Nanobody mutations against a DivIVA domain-containing protein

The target was a DivIVA domain-containing protein from Actinomycetes, possibly a single domain of it, with this sequence: MSTGEDLATRKIPRSSTGYDRVEVDAFLARAAANLDGRGAMTSTEVRNTRFSTTSGLLGRGYQVQAVDALLDDLEQELRFRGR

The binder was a nanobody (VHH) that began as: QVQLVESGGGLVQAGGSLRLSCAASRRPRGGYTMAWFRQAPGKEREFVAKIDDSGSSTTYGDSVKGRFTISRDNAEYLVYLQMDSLKPEDTAVYYCAADYGGDGSTRPEDYDYWGQGTQVTVSS

The predicted pose of the binder on its target:
């Protein structure tokens, strides 16, 4: 990924259990703004981010492999930019 | 992405013991159940043991109860399988697996991340 829009428009597979979608969406919205602007988000911050997981009947989350891959790409992009 | 890496497999005589380890490549981003599965040639993966995120609840397959013990060290992102009183029937590739957000079932399809496996061979 190379822009905040690339990140913000990325489709993430859903799962019956997985990372809380509200928490992931909020993080990705902040990350997108920081990629295109002068934001302070760092690769270390991305590496250390944690999310609550959803369970069973309460709702569905994002597939964990997809979120982890996306955040790995974001971390790598930030490192490439020296952040 | 989390990568799981098993170690500790090898050749052992019947009646012997082995301790398998499963290491995560990085700090997980959420809570997870860990399990061991095994697969002998020509057979489907068989549930061996699972342990919940806190380490307080464990479940074992009927064929290994009383002989195998699963444990975890969450500070080091490690899970262990102590295998005692090994039998030739325990010969298989052993896989560790992680299920984020679930309580973990005995079904392989419920697990999100898998190791590549470690061979355990029990000779008579």
């Amino acid at each position: 990924m190379s822009t905040g829009e690339d990140l913000a428009t990325r489709k993430i597979p859903r799962s019956s259990t997985g990372y809380d979608r509200v928490e992931v969406d909020a993080f990705l919205a902040r990350a997108a703004a920081n990629l295109d602007g002068r934001g302070a988000m760092t690769s270390t911050e991305v590496r250390n981010t944690r999310f609550s997981t959803t369970s069973g009947l309460l709702g569905r989350g994002y597939q964990v492999q997809a979120v982890d891959a996306l955040l790995d790409d974001l971390e790598q992009e930030l490192r490439f930019r020296g952040r | 992405q989390v990568q799981l890496v098993e170690s500790g497999g090898g050749l052992v005589q019947a009646g012997g013991s082995l301790r398998l380890s499963c290491a995560a490549s990085r700090r997980p981003r959420g809570g997870y159940t860990m399990a061991w599965f095994r697969q002998a040639p020509g057979k489907e993966r068989e549930f061996v043991a699972k342990i919940d995120d806190s380490g307080s609840s464990t479940t074992y397959g009927d064929s290994v109860k009383g002989r195998f013990t699963i444990s975890r060290d969450n500070a080091e992102y490690l899970v262990y399988l102590q295998m005692d009183s090994l039998k030739p029937e325990d010969t298989a590739v052993y896989y560790c697996a992680a299920d984020y957000g679930g309580d973990g079932s005995t079904r392989p399809e419920d697990y999100d991340y898998w190791g590549q496996g470690t061979q355990v061979t029990v000779s008579s």

The site on the target combined helical residues (V46, R47, V64, Q65, D68, A69, L71 and D72) with loop residues (T17, Y19, T49, R50, F51 and T53). Numbering runs sequentially along each chain and follows no antibody scheme. All structures and binding outcomes here were computed, not measured.

In the starting model, the binder's CDR1 lay against the target loop around R50, with binder R29 reaching target Y19, D68, L71 and D72. From CDR3, Y100, D112 and Y113 covered target V64, Q65 and D68, while framework Q1 met target Q65, A69 and D72. Each design was compared with its parent sequence, the best one found up to that point.

The first design, G30A in CDR1, improved predicted binding greatly. Glycine had only grazed target Y19, R50, F51 and T53, whereas alanine rested against Y19. Next door, binder R29 gained hydrogen bonds to the backbone of target V46 and T49 and lost its salt bridge to target D72. The methyl group may have filled a small gap and steadied the loop, reseating the arginine. This design became the parent sequence.

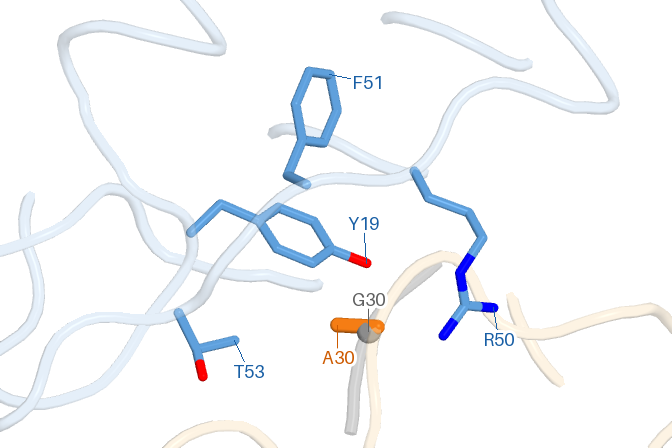
G30A beside target Y19, R50, F51 and T53, with the old side chain in gray, the new one in orange and target residues in blue. Dashes in these pictures mark polar contacts in a single prediction; the description keeps to bonds found in a majority of the models.

With G31D, also in CDR1, predicted binding was essentially unchanged. Aspartate turned a faint contact with target R50 into a salt bridge, but binder R29 lost its hydrogen bond to the backbone of target T49. The gain and loss may have cancelled, and the mutation was not kept.

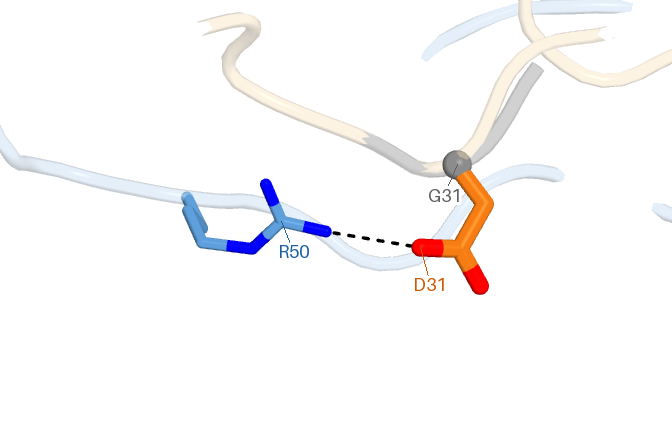
G31D beside target R50.

R29L in CDR1 sent computed binding sharply down. Arginine had lain against target Y19 and L71, hydrogen bonded to the backbone of V46 and T49, paired backbone to backbone with F51 and formed a salt bridge with D68. The leucine design could not be placed reliably. Leucine offers a nonpolar surface but lacks the reach, charge and hydrogen bond donors that probably anchored the loop.

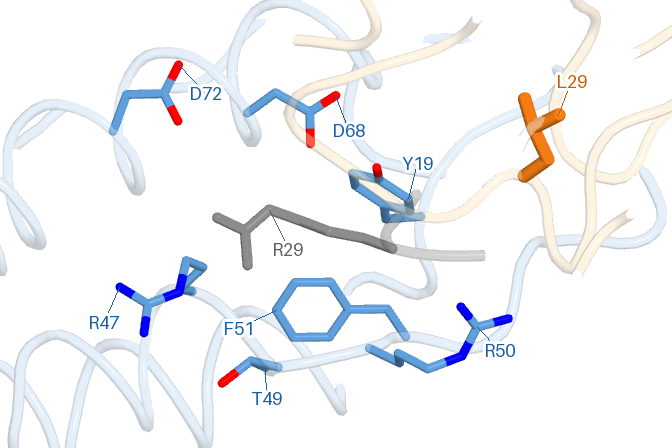
R29L laid onto the parent pose, with target residues including Y19, T49, F51 and D68.

A30V was expected to be a much weaker binder. Alanine had sat against target Y19, and with valine the prediction settled on no dependable arrangement. Space here appeared tight, with room for a methyl group but not for a branched side chain, which could also strain the loop.

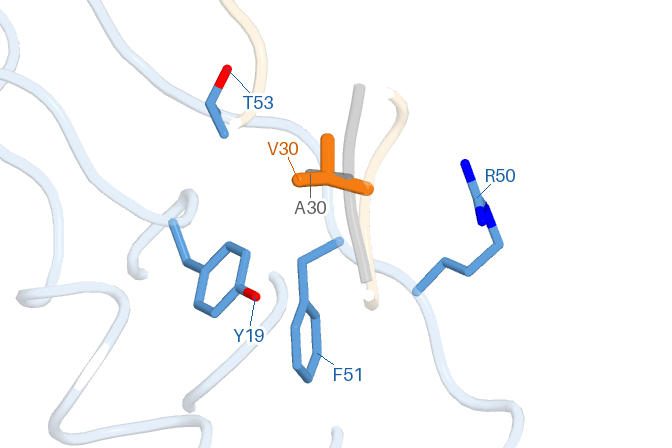
A30V beside target Y19, R50, F51 and T53.

For R29F, predicted affinity decreased steeply, and the binding mode was uncertain. An aromatic ring might in principle suit target Y19 and L71, but it cannot reproduce arginine's salt bridge to target D68 or its side-chain hydrogen bonds. Its rigid shape may also have fitted poorly.

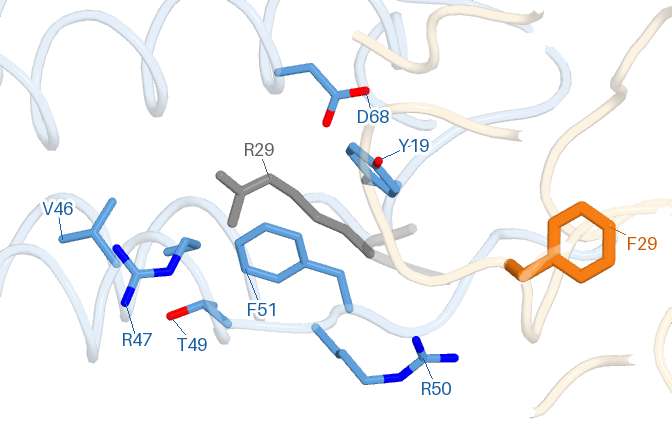
R29F superimposed on the parent pose, with target residues including Y19, V46, T49 and D68.

D52S in CDR2 left computed binding about level. Neither aspartate nor serine made a lasting contact with the target, which probably explains why removing the charge mattered so little. The parent sequence kept D52.

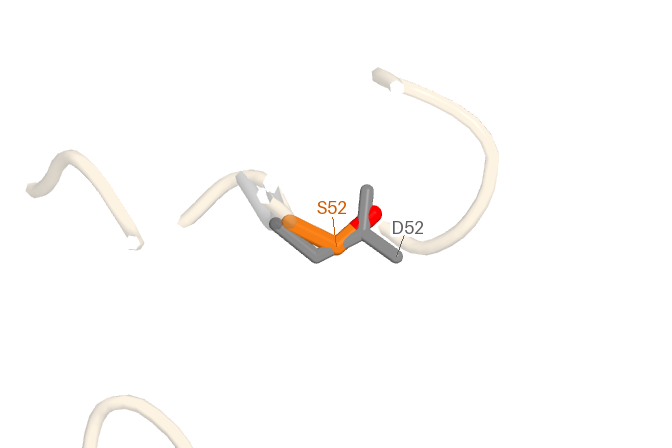
D52S, with no target residue near enough to be drawn.

R26I in CDR1 underperformed in silico by a wide margin. Arginine had donated a hydrogen bond to the backbone of target R47, while isoleucine simply leaned against that residue. The polar link may have secured this end of the loop in a way that nonpolar contact could not.

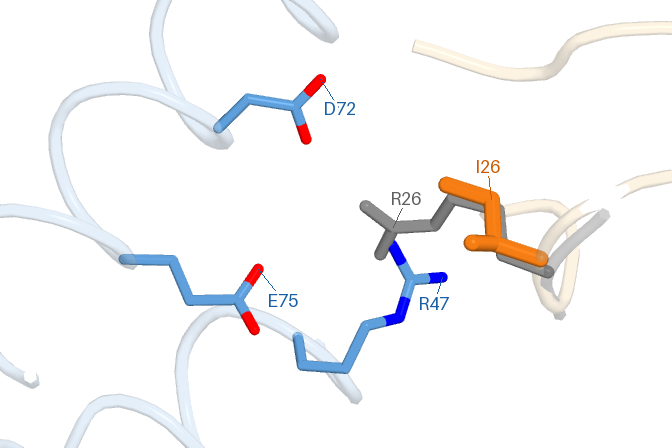
R26I beside target R47, D72 and E75.

G101N in CDR3 made no appreciable difference to predicted affinity. Glycine had brushed target T53 and T54, and asparagine added only an equally faint contact with target T17. The side chain seemed to be tolerated without finding a hydrogen bond partner, and it was not carried forward.

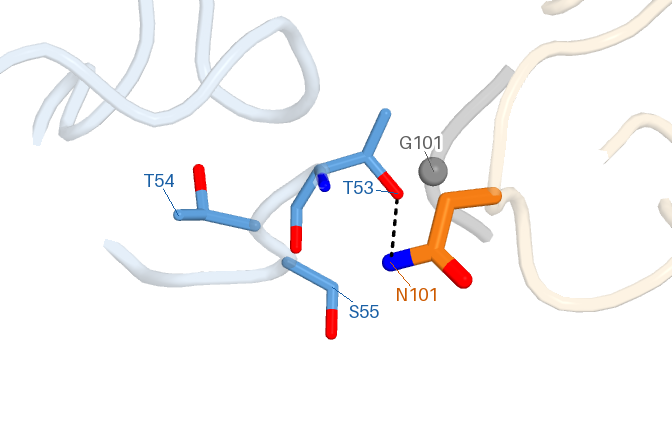
G101N beside target T53, T54 and S55.

After D112S in CDR3, predicted binding stayed about the same. Both residues hydrogen bonded to target Q65 through their own backbone, so the aspartate side chain had probably been contributing little. The parent sequence stayed as it was.

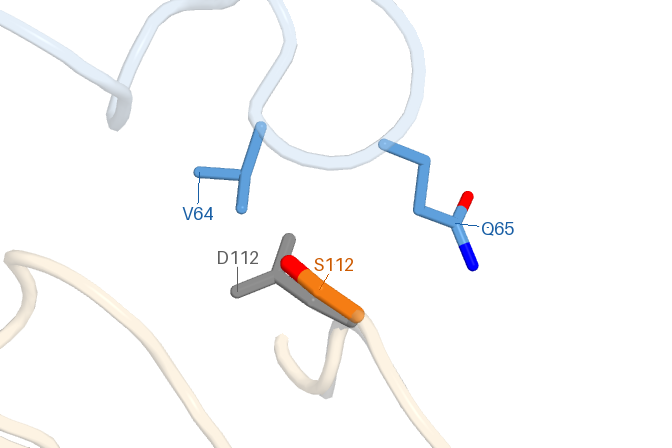
D112S beside target V64 and Q65.

R26P reduced predicted binding. Like isoleucine, proline rested on target R47 and gave up the hydrogen bond to its backbone. Here, however, the backbone of binder R27 gained a hydrogen bond to target R47, and binder R29 came close to that residue's like charge. The replacement bond may explain why the loss was smaller than with isoleucine, despite possible repulsion.

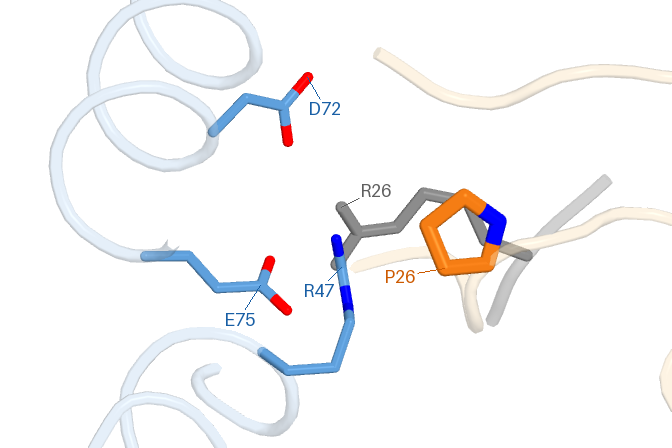
R26P beside target R47, D72 and E75.

R29H lowered predicted affinity. Histidine kept the contacts with target Y19 and L71 and the hydrogen bonds with T49 and F51, and it also touched R47. It lost the salt bridge to target D68 and the hydrogen bond to the V46 backbone, as might be expected of a shorter, mostly neutral side chain. A new salt bridge between binder R26 and target E75 apparently did not make up the difference.

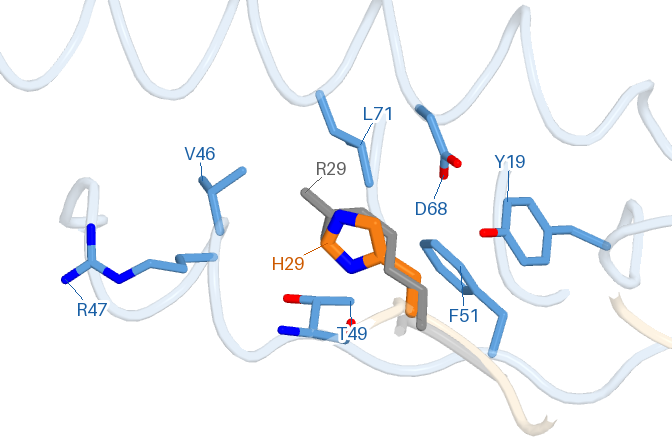
R29H among target residues including Y19, V46, T49, D68 and L71.

With R29K, computed binding went down. Lysine still lay against target Y19 and L71 and kept the hydrogen bonds with V46 and F51, but it bonded to the backbone of R47 in place of T49 and made no salt bridge to D68. Binder R26 also lost its own hydrogen bond to target R47. Positive charge alone seemed insufficient, probably because a single amino group cannot span as many partners as arginine's broad guanidinium group.

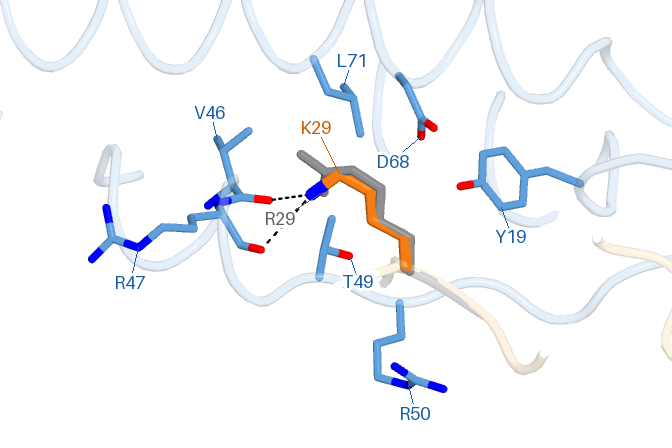
R29K among target residues including Y19, V46, R47, T49 and D68.

G101W reduced predicted binding severely. Where glycine had skimmed target T53 and T54, tryptophan left the model without a trustworthy placement. Since asparagine had been tolerated, the likely problem was the bulk of the indole ring beside this target loop.

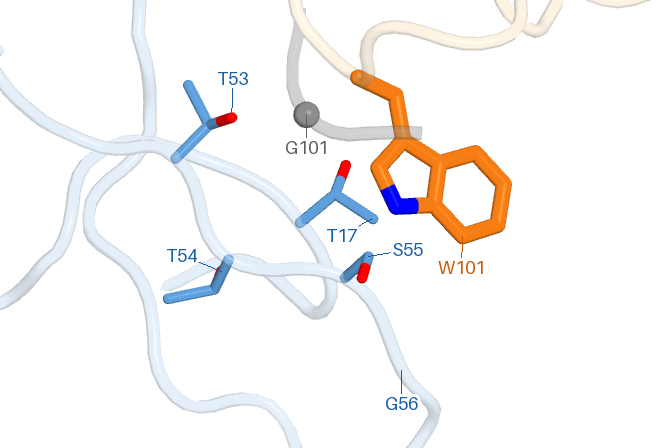
G101W beside target T17, T53, T54, S55 and G56.

D112H outperformed the parent sequence in silico. Histidine retained the hydrogen bond from its own backbone to target Q65, settled against V64 and Q65, and added a hydrogen bond to the backbone of T17. Elsewhere, binder Q1 gained contact with target D68, and binder Y100 with target Y19. The polar ring seemed able to bridge the target's helix and loop, which neither aspartate nor serine had done. The new parent sequence carried G30A and D112H.

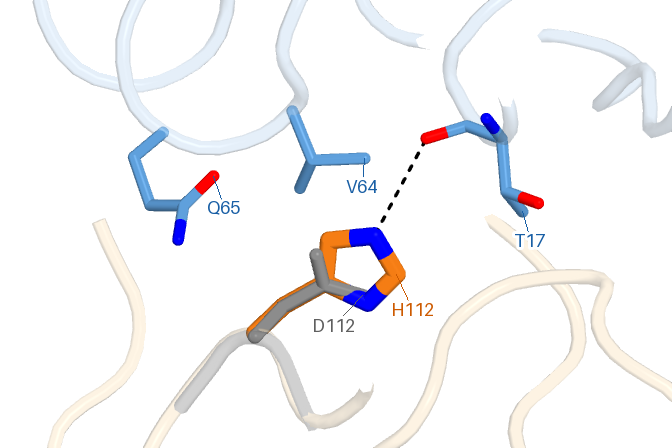
D112H beside target T17, V64 and Q65.

D99F in CDR3 increased predicted affinity. Aspartate had made no consistent contact with the target, whereas phenylalanine lay against T17, and binder H112 gained a further hydrogen bond to that same threonine. The ring may have both buried more surface and helped align the histidine. This mutation was carried forward too.

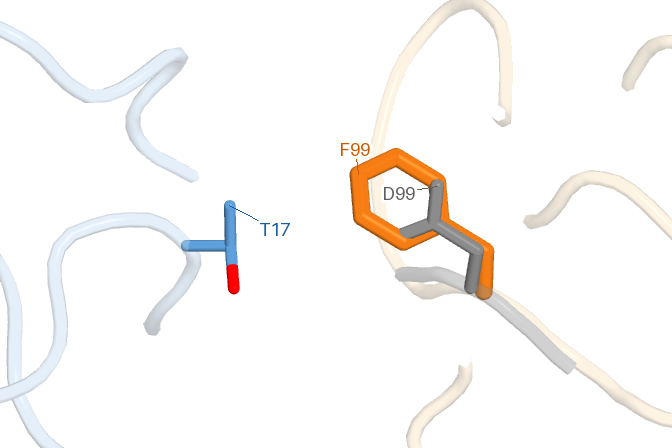
D99F beside target T17.

R29G was expected to be a far weaker binder, and no reliable complex emerged. Removing the side chain ruled out its salt bridge to target D68, its hydrogen bonds to V46 and T49 and its contacts with Y19 and L71. Glycine could in principle still pair with the backbone of target F51, but that was apparently too little to hold a more flexible loop.

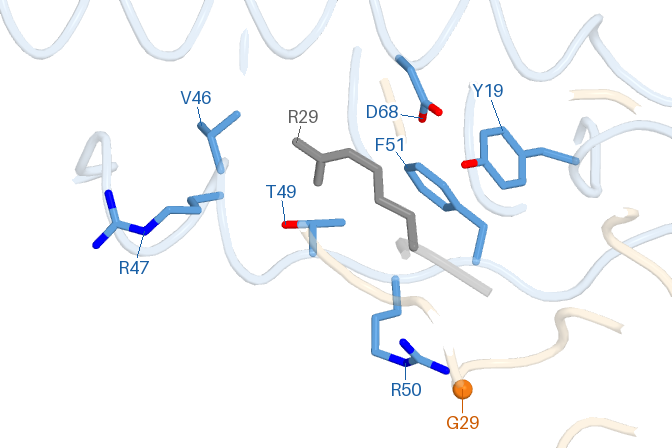
R29G laid onto the parent pose, with target residues including Y19, V46, T49, F51 and D68.

The best design combined G30A, D99F and D112H. It had a confidently predicted interface and was expected to be a much stronger binder than the starting nanobody. Its sequence was: QVQLVESGGGLVQAGGSLRLSCAASRRPRAGYTMAWFRQAPGKEREFVAKIDDSGSSTTYGDSVKGRFTISRDNAEYLVYLQMDSLKPEDTAVYYCAAFYGGDGSTRPEDYHYWGQGTQVTVSS

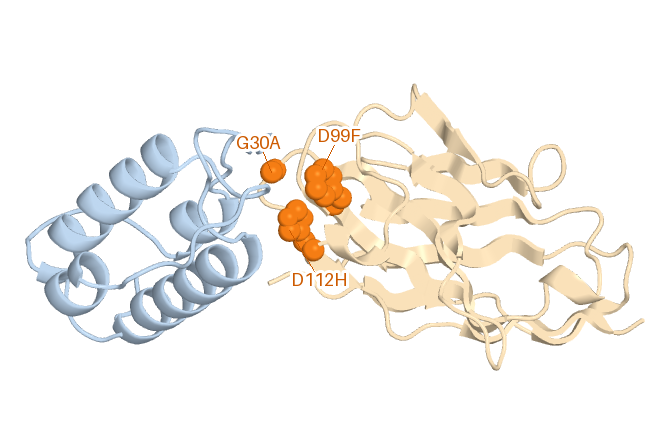
The whole final complex, with the target in pale blue, the binder in pale orange and the side chains of G30A, D99F and D112H as orange spheres.

Overall, the predictions favored a binder anchored by arginine at position 29, lying against target Y19 and L71 while linking D68 to the backbone of V46 and T49. They also favored arginine at 26, for its hydrogen bond to the backbone of target R47, and a small alanine at 30 against target Y19. In CDR3, they preferred phenylalanine at 99 against target T17, and histidine at 112 to join T17 with V64 and Q65. Binder Q1, R27, P28, Y100 and Y113 also made contacts but were never varied. The mutations tried at 31 and 52 brought no predicted gain. The changes to avoid, by these predictions, were replacing R29 (even with lysine), putting a nonpolar residue at 26, enlarging 30 to valine and placing a bulky ring at 101.